# Fitting an antibody to the loops of a Knr4/Smi1-like protein

A binding site made mostly of loops poses a mixed chemical problem. On this Knr4/Smi1-like domain-containing protein from Streptomyces, tryptophans and prolines lay among charged side chains and stretches of glycine-rich backbone. A binder had to cover the greasy patches while leaving the polar groups with partners, whether its own atoms or water.

The binder was an antibody Fv, altered one substitution per round and compared each time with the baseline, the best design up to that point. Nothing was measured in a lab: every structure and outcome here is a computed prediction.

Target sequence: MDFADFVALIDETRRLHPWWLAGFEPMRATEEDLDHVRRELSISLPADYLRFMSEIGGGAFGFMDIFPARSDSPQRDDVVAVNSQSWCPANFYAFAPVGTGDLWGFSRDGDEAIDGVFFLDHEDGSLTSEGMGFLDFLAANALRPR

Starting design: VH: QVQLQQPGTDLVKPGASVKLSCKASGYTFYLFIVHWVKQRPGQGLEWIGNINNFSGYVNQNEKFKNKATLTVDKSSSTAYMHLSSLTSEDSAVYYCAIFYELHDYWGQGTTLTVSS VL: DIVMTQSQKFMSTSVGDRVSVTCKASQNIGNYYAWYQQKPGQSPKALIYSENTRASGVPDRFTGSGSGTDFTLTISDVQSEDLTEYFCEQFSGATYTFGGGTKLEIK

Folding the sequences together gives this model.
């Protein structure tokens, strides 16, 4: 779906299921935050992801937790902290935890993260495609119970 | 394999408080959501709440709002549940669990006995 | 709060029979529910996620059905190890609720 359809779905979700998004306190990324991510990780990121991070924001977004671009809290990991870990593969950009030790993210082709969600298994490091782009994935997994 | 280690038993007096622990082992206890579940003897399961260790965010059953406080110590890979103002109604097995869809790991449970 | 009701606490059955355990939600929860098995002295174990997705290692004789408010766990060709307790659970919001449980007993 495009971004306008995604925003409409958020509004519909709030109308039909007000408790699903009641705890969401958005952590919107500034341009400085996004520049920091790009520099620290030497990466370019999908347009829909960047737009989500700046206009909607990371945090407890429905039934997913989306890593913020930058956090000052020692209790909350941000994308730079997570993606700088030795156990995070070089060909992967993590944007959300599954809650089982596993991660959701994008495959990297060199310095470019490709729009298309993958599941990273923390036990063996394997990547499995979820078969959808970022906004479709959030619609299916963040805006609905998992 | 992920393992969740809980003390087997705890015996406490009415009116006291207790802090139950759930230690993850076998992996770095990083990026997990830990659930807590109560089961009284011969009774069903009762979800207390969950906490994620990567943001500290808590979802909690309203019934336990003034009874249970969930915390996590990321450095020791340990989740905690603090139960206050204990009564005989708090005597139960308390499980910790990590689960998502088809993936689940359960502790063996701590049997809490509140006895005068 | 969403209440999950298992109206029968005990059900009698025989090895080889087909038995259905029922669960009712106090409101429409779609397919956002699961079934758990618990043997005496053991932790619960997930069986069925959502309508009919079996957890790893769960035999084909366990099937789930229903959406909305009425849900059924069906065990075909009941085995002796199946004579234990079953719980439904809803996860349609930020909080979780278990049913009261149904114990399967030998007839």
């Amino acid at each position: 779906m495009d971004f306008a359809d995604f925003v409409a779905l958020i509004d519909e979700t709030r109308r039909l299921h007000p408790w699903w998004l009641a705890g969401f306190e958005p952590m919107r990324a500034t341009e400085e935050d996004l520049d920091h991510v790009r520099r620290e990780l030497s990466i370019s990121l999908p347009a829909d992801y960047l737009r989500f991070m700046s206009e909607i924001g990371g945090g407890a977004f429905g039934f997913m937790d989306i890593f913020p671009a930058r956090s000052d809290s020692p209790q909350r990991d941000d994308v730079v902290a997570v993606n700088s870990q030795s156990w995070c593969p070089a060909n992967f950009y993590a944007f959300a935890p599954v809650g089982t030790g596993d991660l959701w993210g994008f495959s990297r082709d060199g310095d470019e993260a490709i729009d298309g969600v993958f599941f990273l298994d923390h036990e063996d490091g394997s990547l499995t495609s979820e078969g959808m782009g970022f906004l479709d994935f959030l619609a299916a997994n963040a805006l609905r119970p998992r | 394999q992920v393992q969740l280690q809980q003390p087997g038993t705890d015996l406490v007096k009415p009116g006291a408080s207790v802090k139950l622990s759930c230690k993850a082992s076998g992996y770095t206890f990083y990026l997990f959501i830990v659930h807590w579940v109560k089961q009284r003897p011969g009774q069903g399961l009762e979800w207390i709440g969950n906490i994620n260790n990567f943001s500290g965010y808590v979802n909690q059953n309203e019934k336990f709002k003034n009874k249970a406080t969930l915390t996590v110590d990321k450095s020791s890979s340990t989740a905690y549940m603090h139960l206050s103002s204990l009564t005989s109604e708090d005597s139960a097995v308390y499980y910790c669990a990590i689960f998502y869809e088809l993936h689940d790991y359960w502790g063996q449970g701590t049997t809490l006995t509140v006895s005068s | 709060d969403i209440v999950m009701t298992q109206s029968q606490k005990f059900m009698s059955t025989s090895v080889g029979d087909r038995v259905s355990v029922t669960c009712k939600a106090s409101q429409n929860i779609g397919n956002y529910y699961a079934w758990y098995q618990q043997k005496p002295g053991q932790s619960p174990k997930a069986l069925i996620y959502s309508e009919n997705t079996r957890a790893s290692g769960v035999p084909d004789r366990f099937t789930g059905s229903g959406s909305g408010t009425d849900f059924t766990l069906t065990i075909s060709d009941v085995q002796s190890e199946d004579l234990t307790e079953y719980f439904c659970e809803q996860f349609s919001g930020a909080t979780y609720t278990f049913g009261g449980g149904t114990k399967l007993e030998i007839k």

Residues are numbered sequentially along each chain, without a standard antibody numbering scheme.

## The heavy-chain CDR1 and the target's glycine-rich loop

The first round made the heavy-chain substitution Y30L, and the modelled interface improved. The tyrosine had hydrogen bonded to the target's D77 and rested against both D77 and W87, whereas the leucine kept no consistent contact. Elsewhere, the backbone of heavy-chain V2 gained a hydrogen bond to target E123, and light-chain Y32 met target W20. The local losses do not explain the gain, though the smaller residue may have let the antibody settle differently. Y30L entered the baseline.

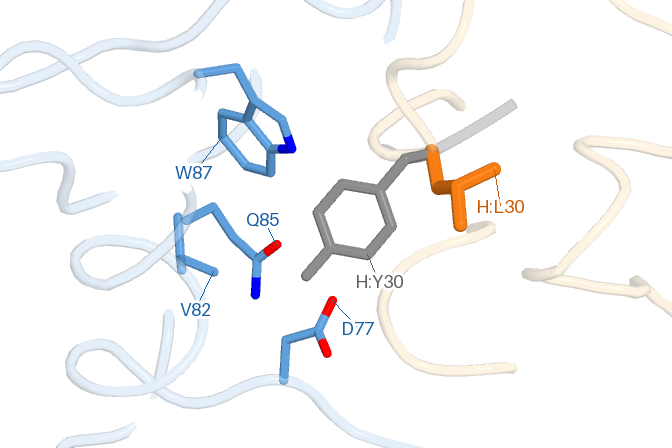
Heavy-chain Y30L beside target D77, V82, Q85 and W87, with the old side chain in gray, the new one in orange and the target's residues in blue. The close-ups each come from a single predicted structure, whose polar contacts are dashed; the discussion ignores those that don't recur across predictions.

With heavy-chain I33L, predicted affinity fell sharply. The isoleucine had lain against target G99, and the two were joined by a backbone-to-backbone hydrogen bond. The leucine variant could not be placed reliably on the target. Leucine has the same atoms as isoleucine but branches farther from the main chain, so a close fit against the glycine may have depended on shape. I33 stayed.

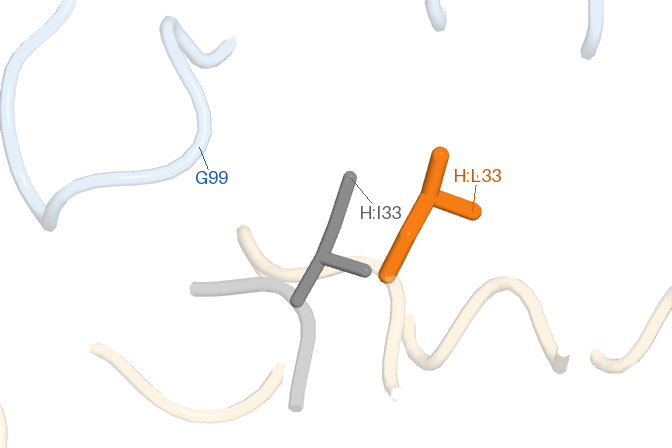
Heavy-chain I33L next to target G99.

Heavy-chain I98V, in CDR3, was predicted to bind worse. Valine still touched target T100, as isoleucine had, but the hydrogen bond from heavy-chain V2 to target E123 disappeared. Removing a single methylene may have loosened the fit, although the local contacts show no clear cause. The baseline kept I98.

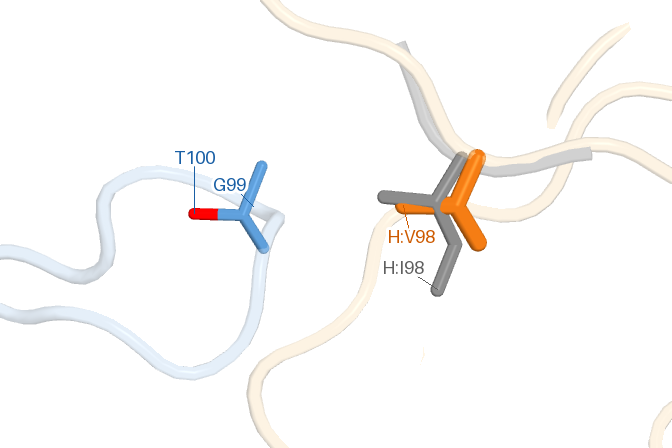
Heavy-chain I98V with target G99 and T100.

Back in CDR1, heavy-chain L31V was computed to be strongly unfavorable. Leucine had reached the target's W87 and L103 while its backbone hydrogen bonded to that of G101. With valine, the prediction gave no trustworthy arrangement of the complex. Valine is shorter and branches right beside the backbone, which could both shorten its reach and crowd that hydrogen bond. It was discarded.

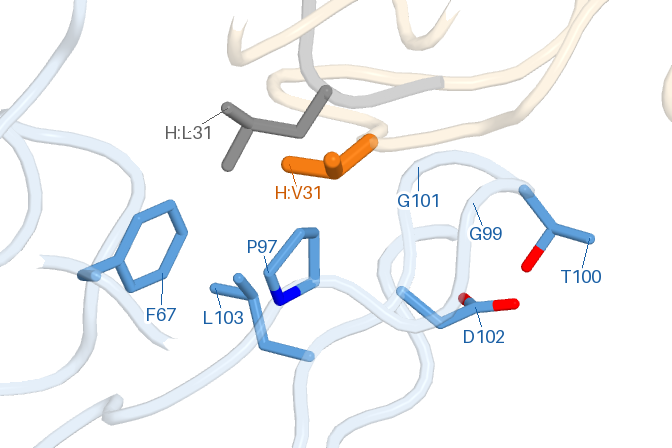
Heavy-chain L31V, laid onto the earlier design's pose, near target P97, G99, G101 and L103.

## The CDR3 loops and the target's tryptophans

The modelled interface deteriorated badly with heavy-chain Y100L. The tyrosine had spread across target V98, T100, W104 and F119, and no dependable binding mode emerged for the leucine variant. A broad, flat ring probably covered this largely nonpolar patch in a way that a shorter, branched side chain could not. Y100 remained.

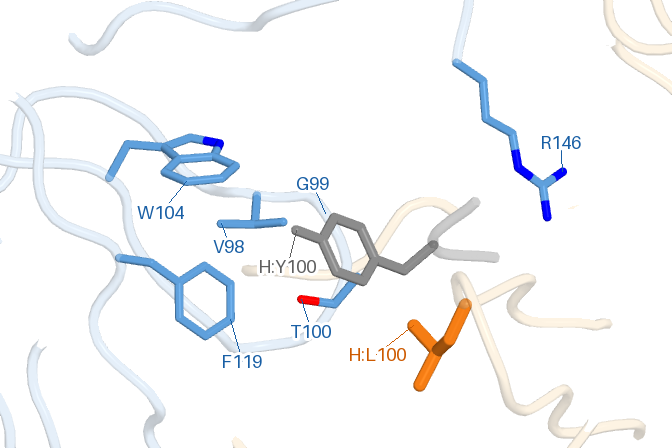
Heavy-chain Y100L among target V98, T100, W104 and F119.

Light-chain S92I had a large negative predicted effect. This CDR3 serine had hydrogen bonded to target W20 through its backbone, and the isoleucine variant had no well-defined position on the target. Isoleucine offers the same backbone groups, so the trouble more likely lay in its bulk or its influence on the loop's shape. The serine was retained.

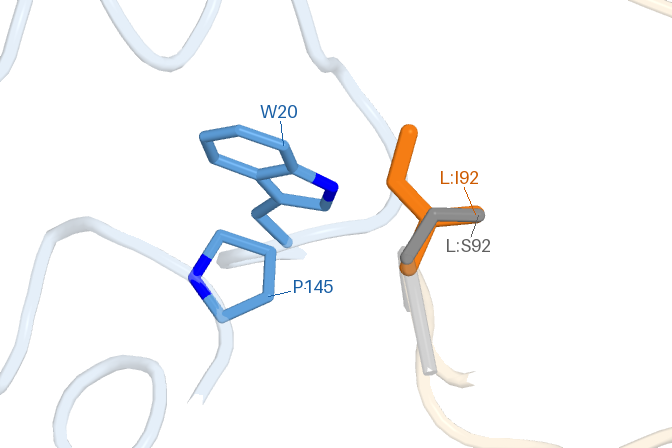
Light-chain S92I, superimposed on the earlier design's pose, with target W20 and P145.

## The heavy-chain loops around P97

Heavy-chain F54R, in CDR2, was predicted to bind far worse. Phenylalanine had sat against target D65 and P97, with a backbone hydrogen bond to the main chain of D77. Arginine might seem a natural partner for those aspartates, yet the variant yielded no credible complex. Aromatic rings stack well on proline, and a flexible, charged side chain presumably could not replace that fit. F54 was kept.

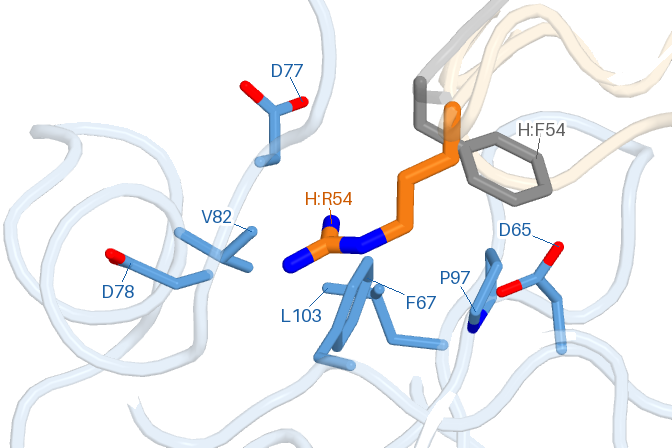
Heavy-chain F54R, laid onto the earlier design's pose, near target D65, F67, D77 and P97.

Predicted affinity dropped steeply with heavy-chain L31I. Leucine's contacts with target W87 and L103, and its backbone bond to G101, gave way to a complex too uncertain to interpret. Isoleucine matches leucine in size but shares valine's branch at the beta carbon, which suggests that branching close to the backbone was the common problem. The baseline was unchanged.

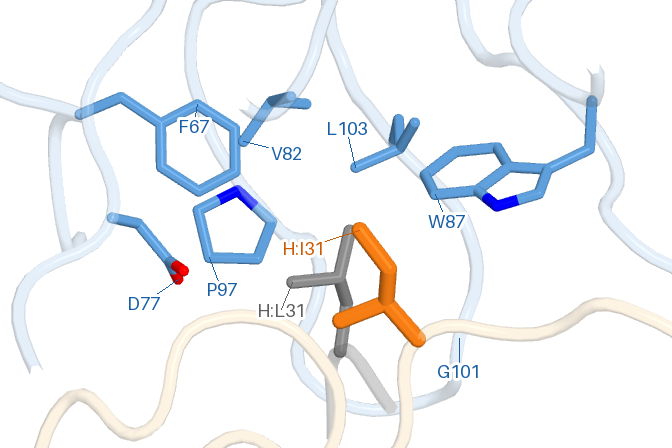
Heavy-chain L31I with target F67, W87, P97, G101 and L103.

## The light chain between W20 and P145

Light-chain A94Y, in CDR3, was predicted to bind better. Alanine had made no lasting contact with the target. Tyrosine nestled against target W20, G62 and F63 and hydrogen bonded to the backbones of W20 and G62. It plausibly suited this spot because its ring could cover aromatic surface while its hydroxyl met exposed main chain.

Across the interface, heavy-chain Y27 gained a hydrogen bond to the backbone of target H122, and heavy-chain T28 came against target W87 and G101. A94Y joined Y30L in the baseline.

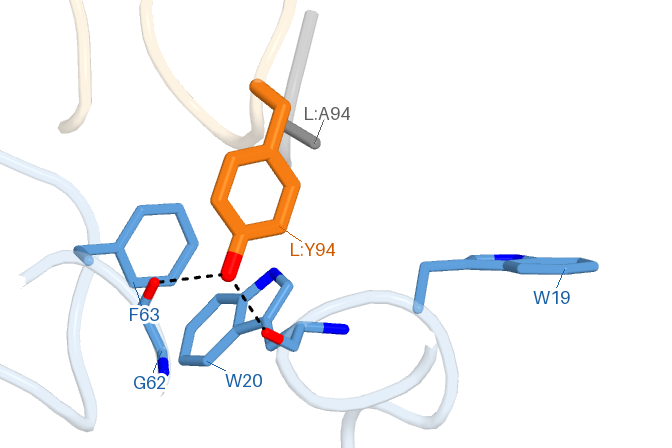
Light-chain A94Y beside target W19, W20, G62 and F63.

Light-chain Y32F, in CDR1, left predicted affinity about the same. Phenylalanine preserved the tyrosine's contacts with target W20 and P145 and added R144, while heavy-chain Y27 lost its bond to target H122. The hydroxyl therefore seemed dispensable. With no clear gain, the baseline kept tyrosine.

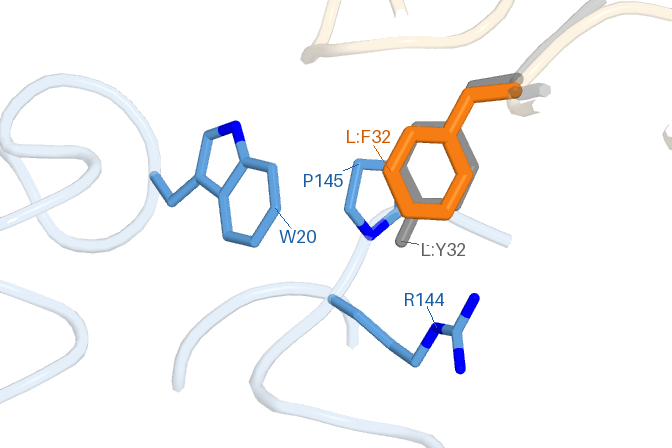
Light-chain Y32F with target W20, R144 and P145.

For light-chain Y94E, the predicted effect was strongly negative. The tyrosine's fit against target W20, G62 and F63 and its bonds to the target backbone were replaced by no convincing pose at all. Glutamate lacks the ring and would bring a charge into aromatic surroundings, where shedding its water is likely to be costly. It was not adopted.

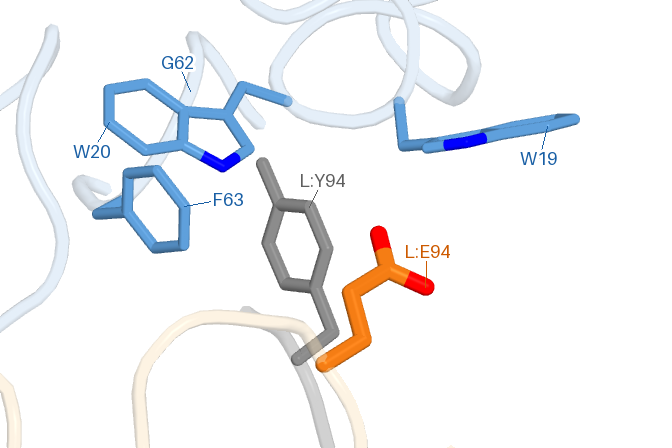
Light-chain Y94E, overlaid on the earlier design's pose, near target W19, W20, G62 and F63.

Light-chain Y32D made the modelled interface deteriorate severely. Tyrosine had touched target W20 and P145, while the aspartate variant could not be positioned with any certainty. The nearby target R144 evidently did not compensate. Since phenylalanine had been tolerated, the ring was probably what mattered, and Y32 stayed.

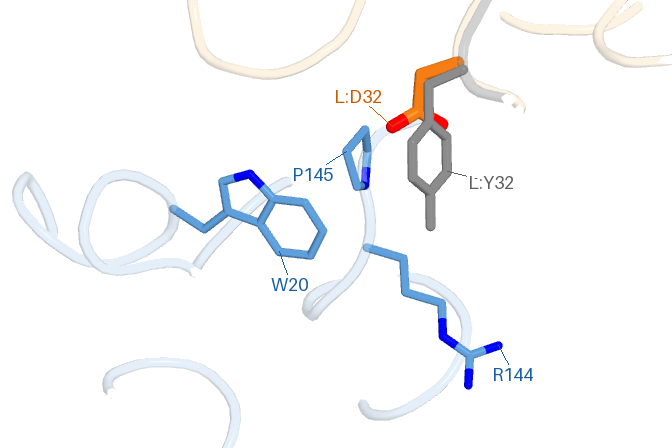
Light-chain Y32D, placed on the earlier design's pose, with target W20, R144 and P145.

Light-chain Y94N was computed to be highly unfavorable. Asparagine formed a hydrogen bond to the backbone of target W19, but gave up the tyrosine's interactions with W20, G62 and F63. Heavy-chain V2 also lost its bond to target E123, and heavy-chain Y27 lost its hold on target W87 and H122. Asparagine is neutral, so charge alone could not account for the results at this position. A hydrogen bond without the ring's coverage appeared insufficient, and Y94 was retained.

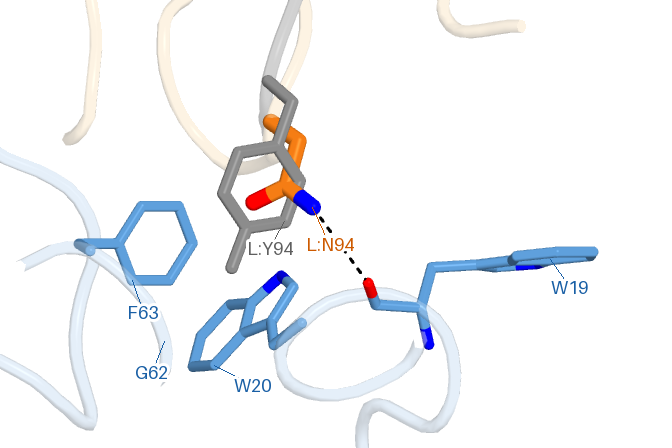
Light-chain Y94N among target W19, W20, G62 and F63.

Predicted affinity fell with light-chain F91Q. This CDR3 phenylalanine had leaned on target P145 and R146, which glutamine only grazed. Heavy-chain Y57 picked up a hydrogen bond to target R76, but that did not offset the change. An aromatic face can lie flat against both proline and arginine, and the narrower polar side chain probably covered them less well. F91 remained.

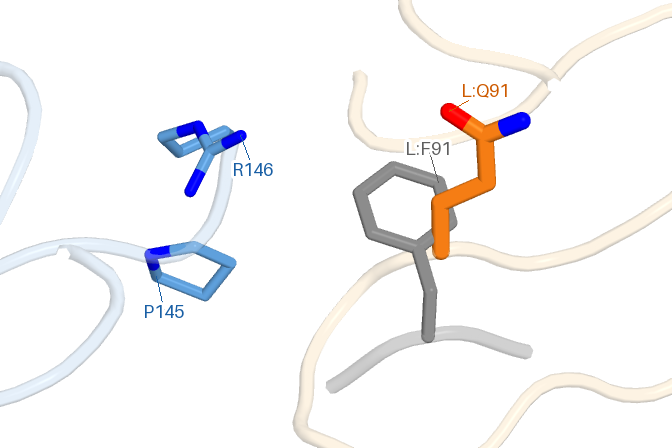
Light-chain F91Q next to target P145 and R146.

## The pocket beside W87

Heavy-chain L31Y had a positive predicted effect. In the baseline, leucine had touched target W87, P97, G101 and L103, with backbone hydrogen bonds to G99 and G101. Tyrosine kept W87, P97 and the bond to G101, while giving up L103 and the bond to G99. It also extended to target F67, V82 and D77, hydrogen bonding to the aspartate.

Around it, heavy-chain L30 now met target G101 and H122, and heavy-chain K74 formed a salt bridge with target D77. Some contacts were lost: heavy-chain Y27 with target W87, heavy-chain T28 with target G101, and heavy-chain F32 with target T100.

Like leucine, and unlike valine or isoleucine, tyrosine is unbranched at the beta carbon. That may have let it preserve the backbone pairing with G101 while reaching farther into a nonpolar pocket with an acidic edge. L31Y was carried forward.

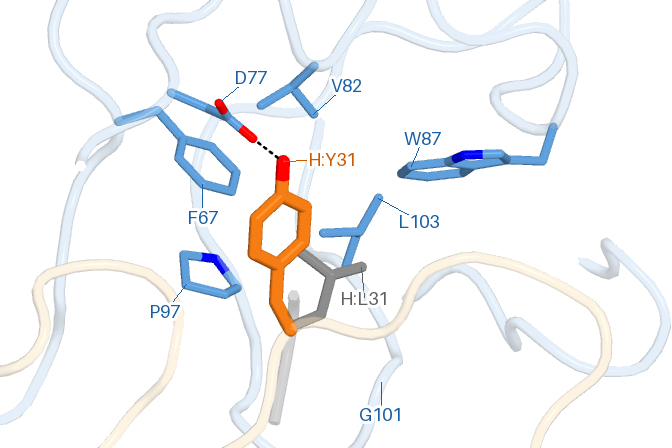
Heavy-chain L31Y with target F67, D77, V82, W87, P97 and G101.

## What this target wants from a binder

The best design combined heavy-chain Y30L and L31Y with light-chain A94Y. It was predicted to bind far better than the starting antibody, with a confidently modelled interface.

Final design: VH: QVQLQQPGTDLVKPGASVKLSCKASGYTFLYFIVHWVKQRPGQGLEWIGNINNFSGYVNQNEKFKNKATLTVDKSSSTAYMHLSSLTSEDSAVYYCAIFYELHDYWGQGTTLTVSS VL: DIVMTQSQKFMSTSVGDRVSVTCKASQNIGNYYAWYQQKPGQSPKALIYSENTRASGVPDRFTGSGSGTDFTLTISDVQSEDLTEYFCEQFSGYTYTFGGGTKLEIK

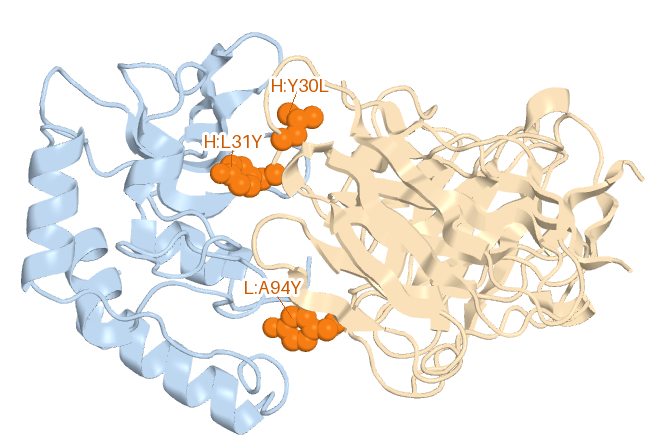
The whole final complex, with the target in pale blue, the binder in pale orange and the side chains that differ from the start as orange spheres.

The predictions favored aromatic rings on the target's nonpolar patches. In the heavy chain, these were Y31 in the pocket by target F67, V82 and W87, F54 against target P97, and Y100 over target V98, T100 and W104. In the light chain, they were Y94 by target W20, G62 and F63, F91 against target P145 and R146, and either tyrosine or phenylalanine at position 32. Tyrosine was favored where a polar partner lay beside the patch, as at heavy-chain 31 and light-chain 94.

Along the target's G99 to G101 loop, the predictions favored precise shapes and backbone pairing: isoleucine at heavy-chain 33 and 98, and no beta branch at heavy-chain 31. Leucine was preferred to tyrosine at heavy-chain 30, and serine to the bulkier isoleucine at light-chain 92. The computed results argued against trading an interface ring for a charged, polar or aliphatic side chain at heavy-chain 54 and 100 or light-chain 32, 91 and 94, even with an opposite charge nearby, and against assuming that similar hydrophobic residues are interchangeable.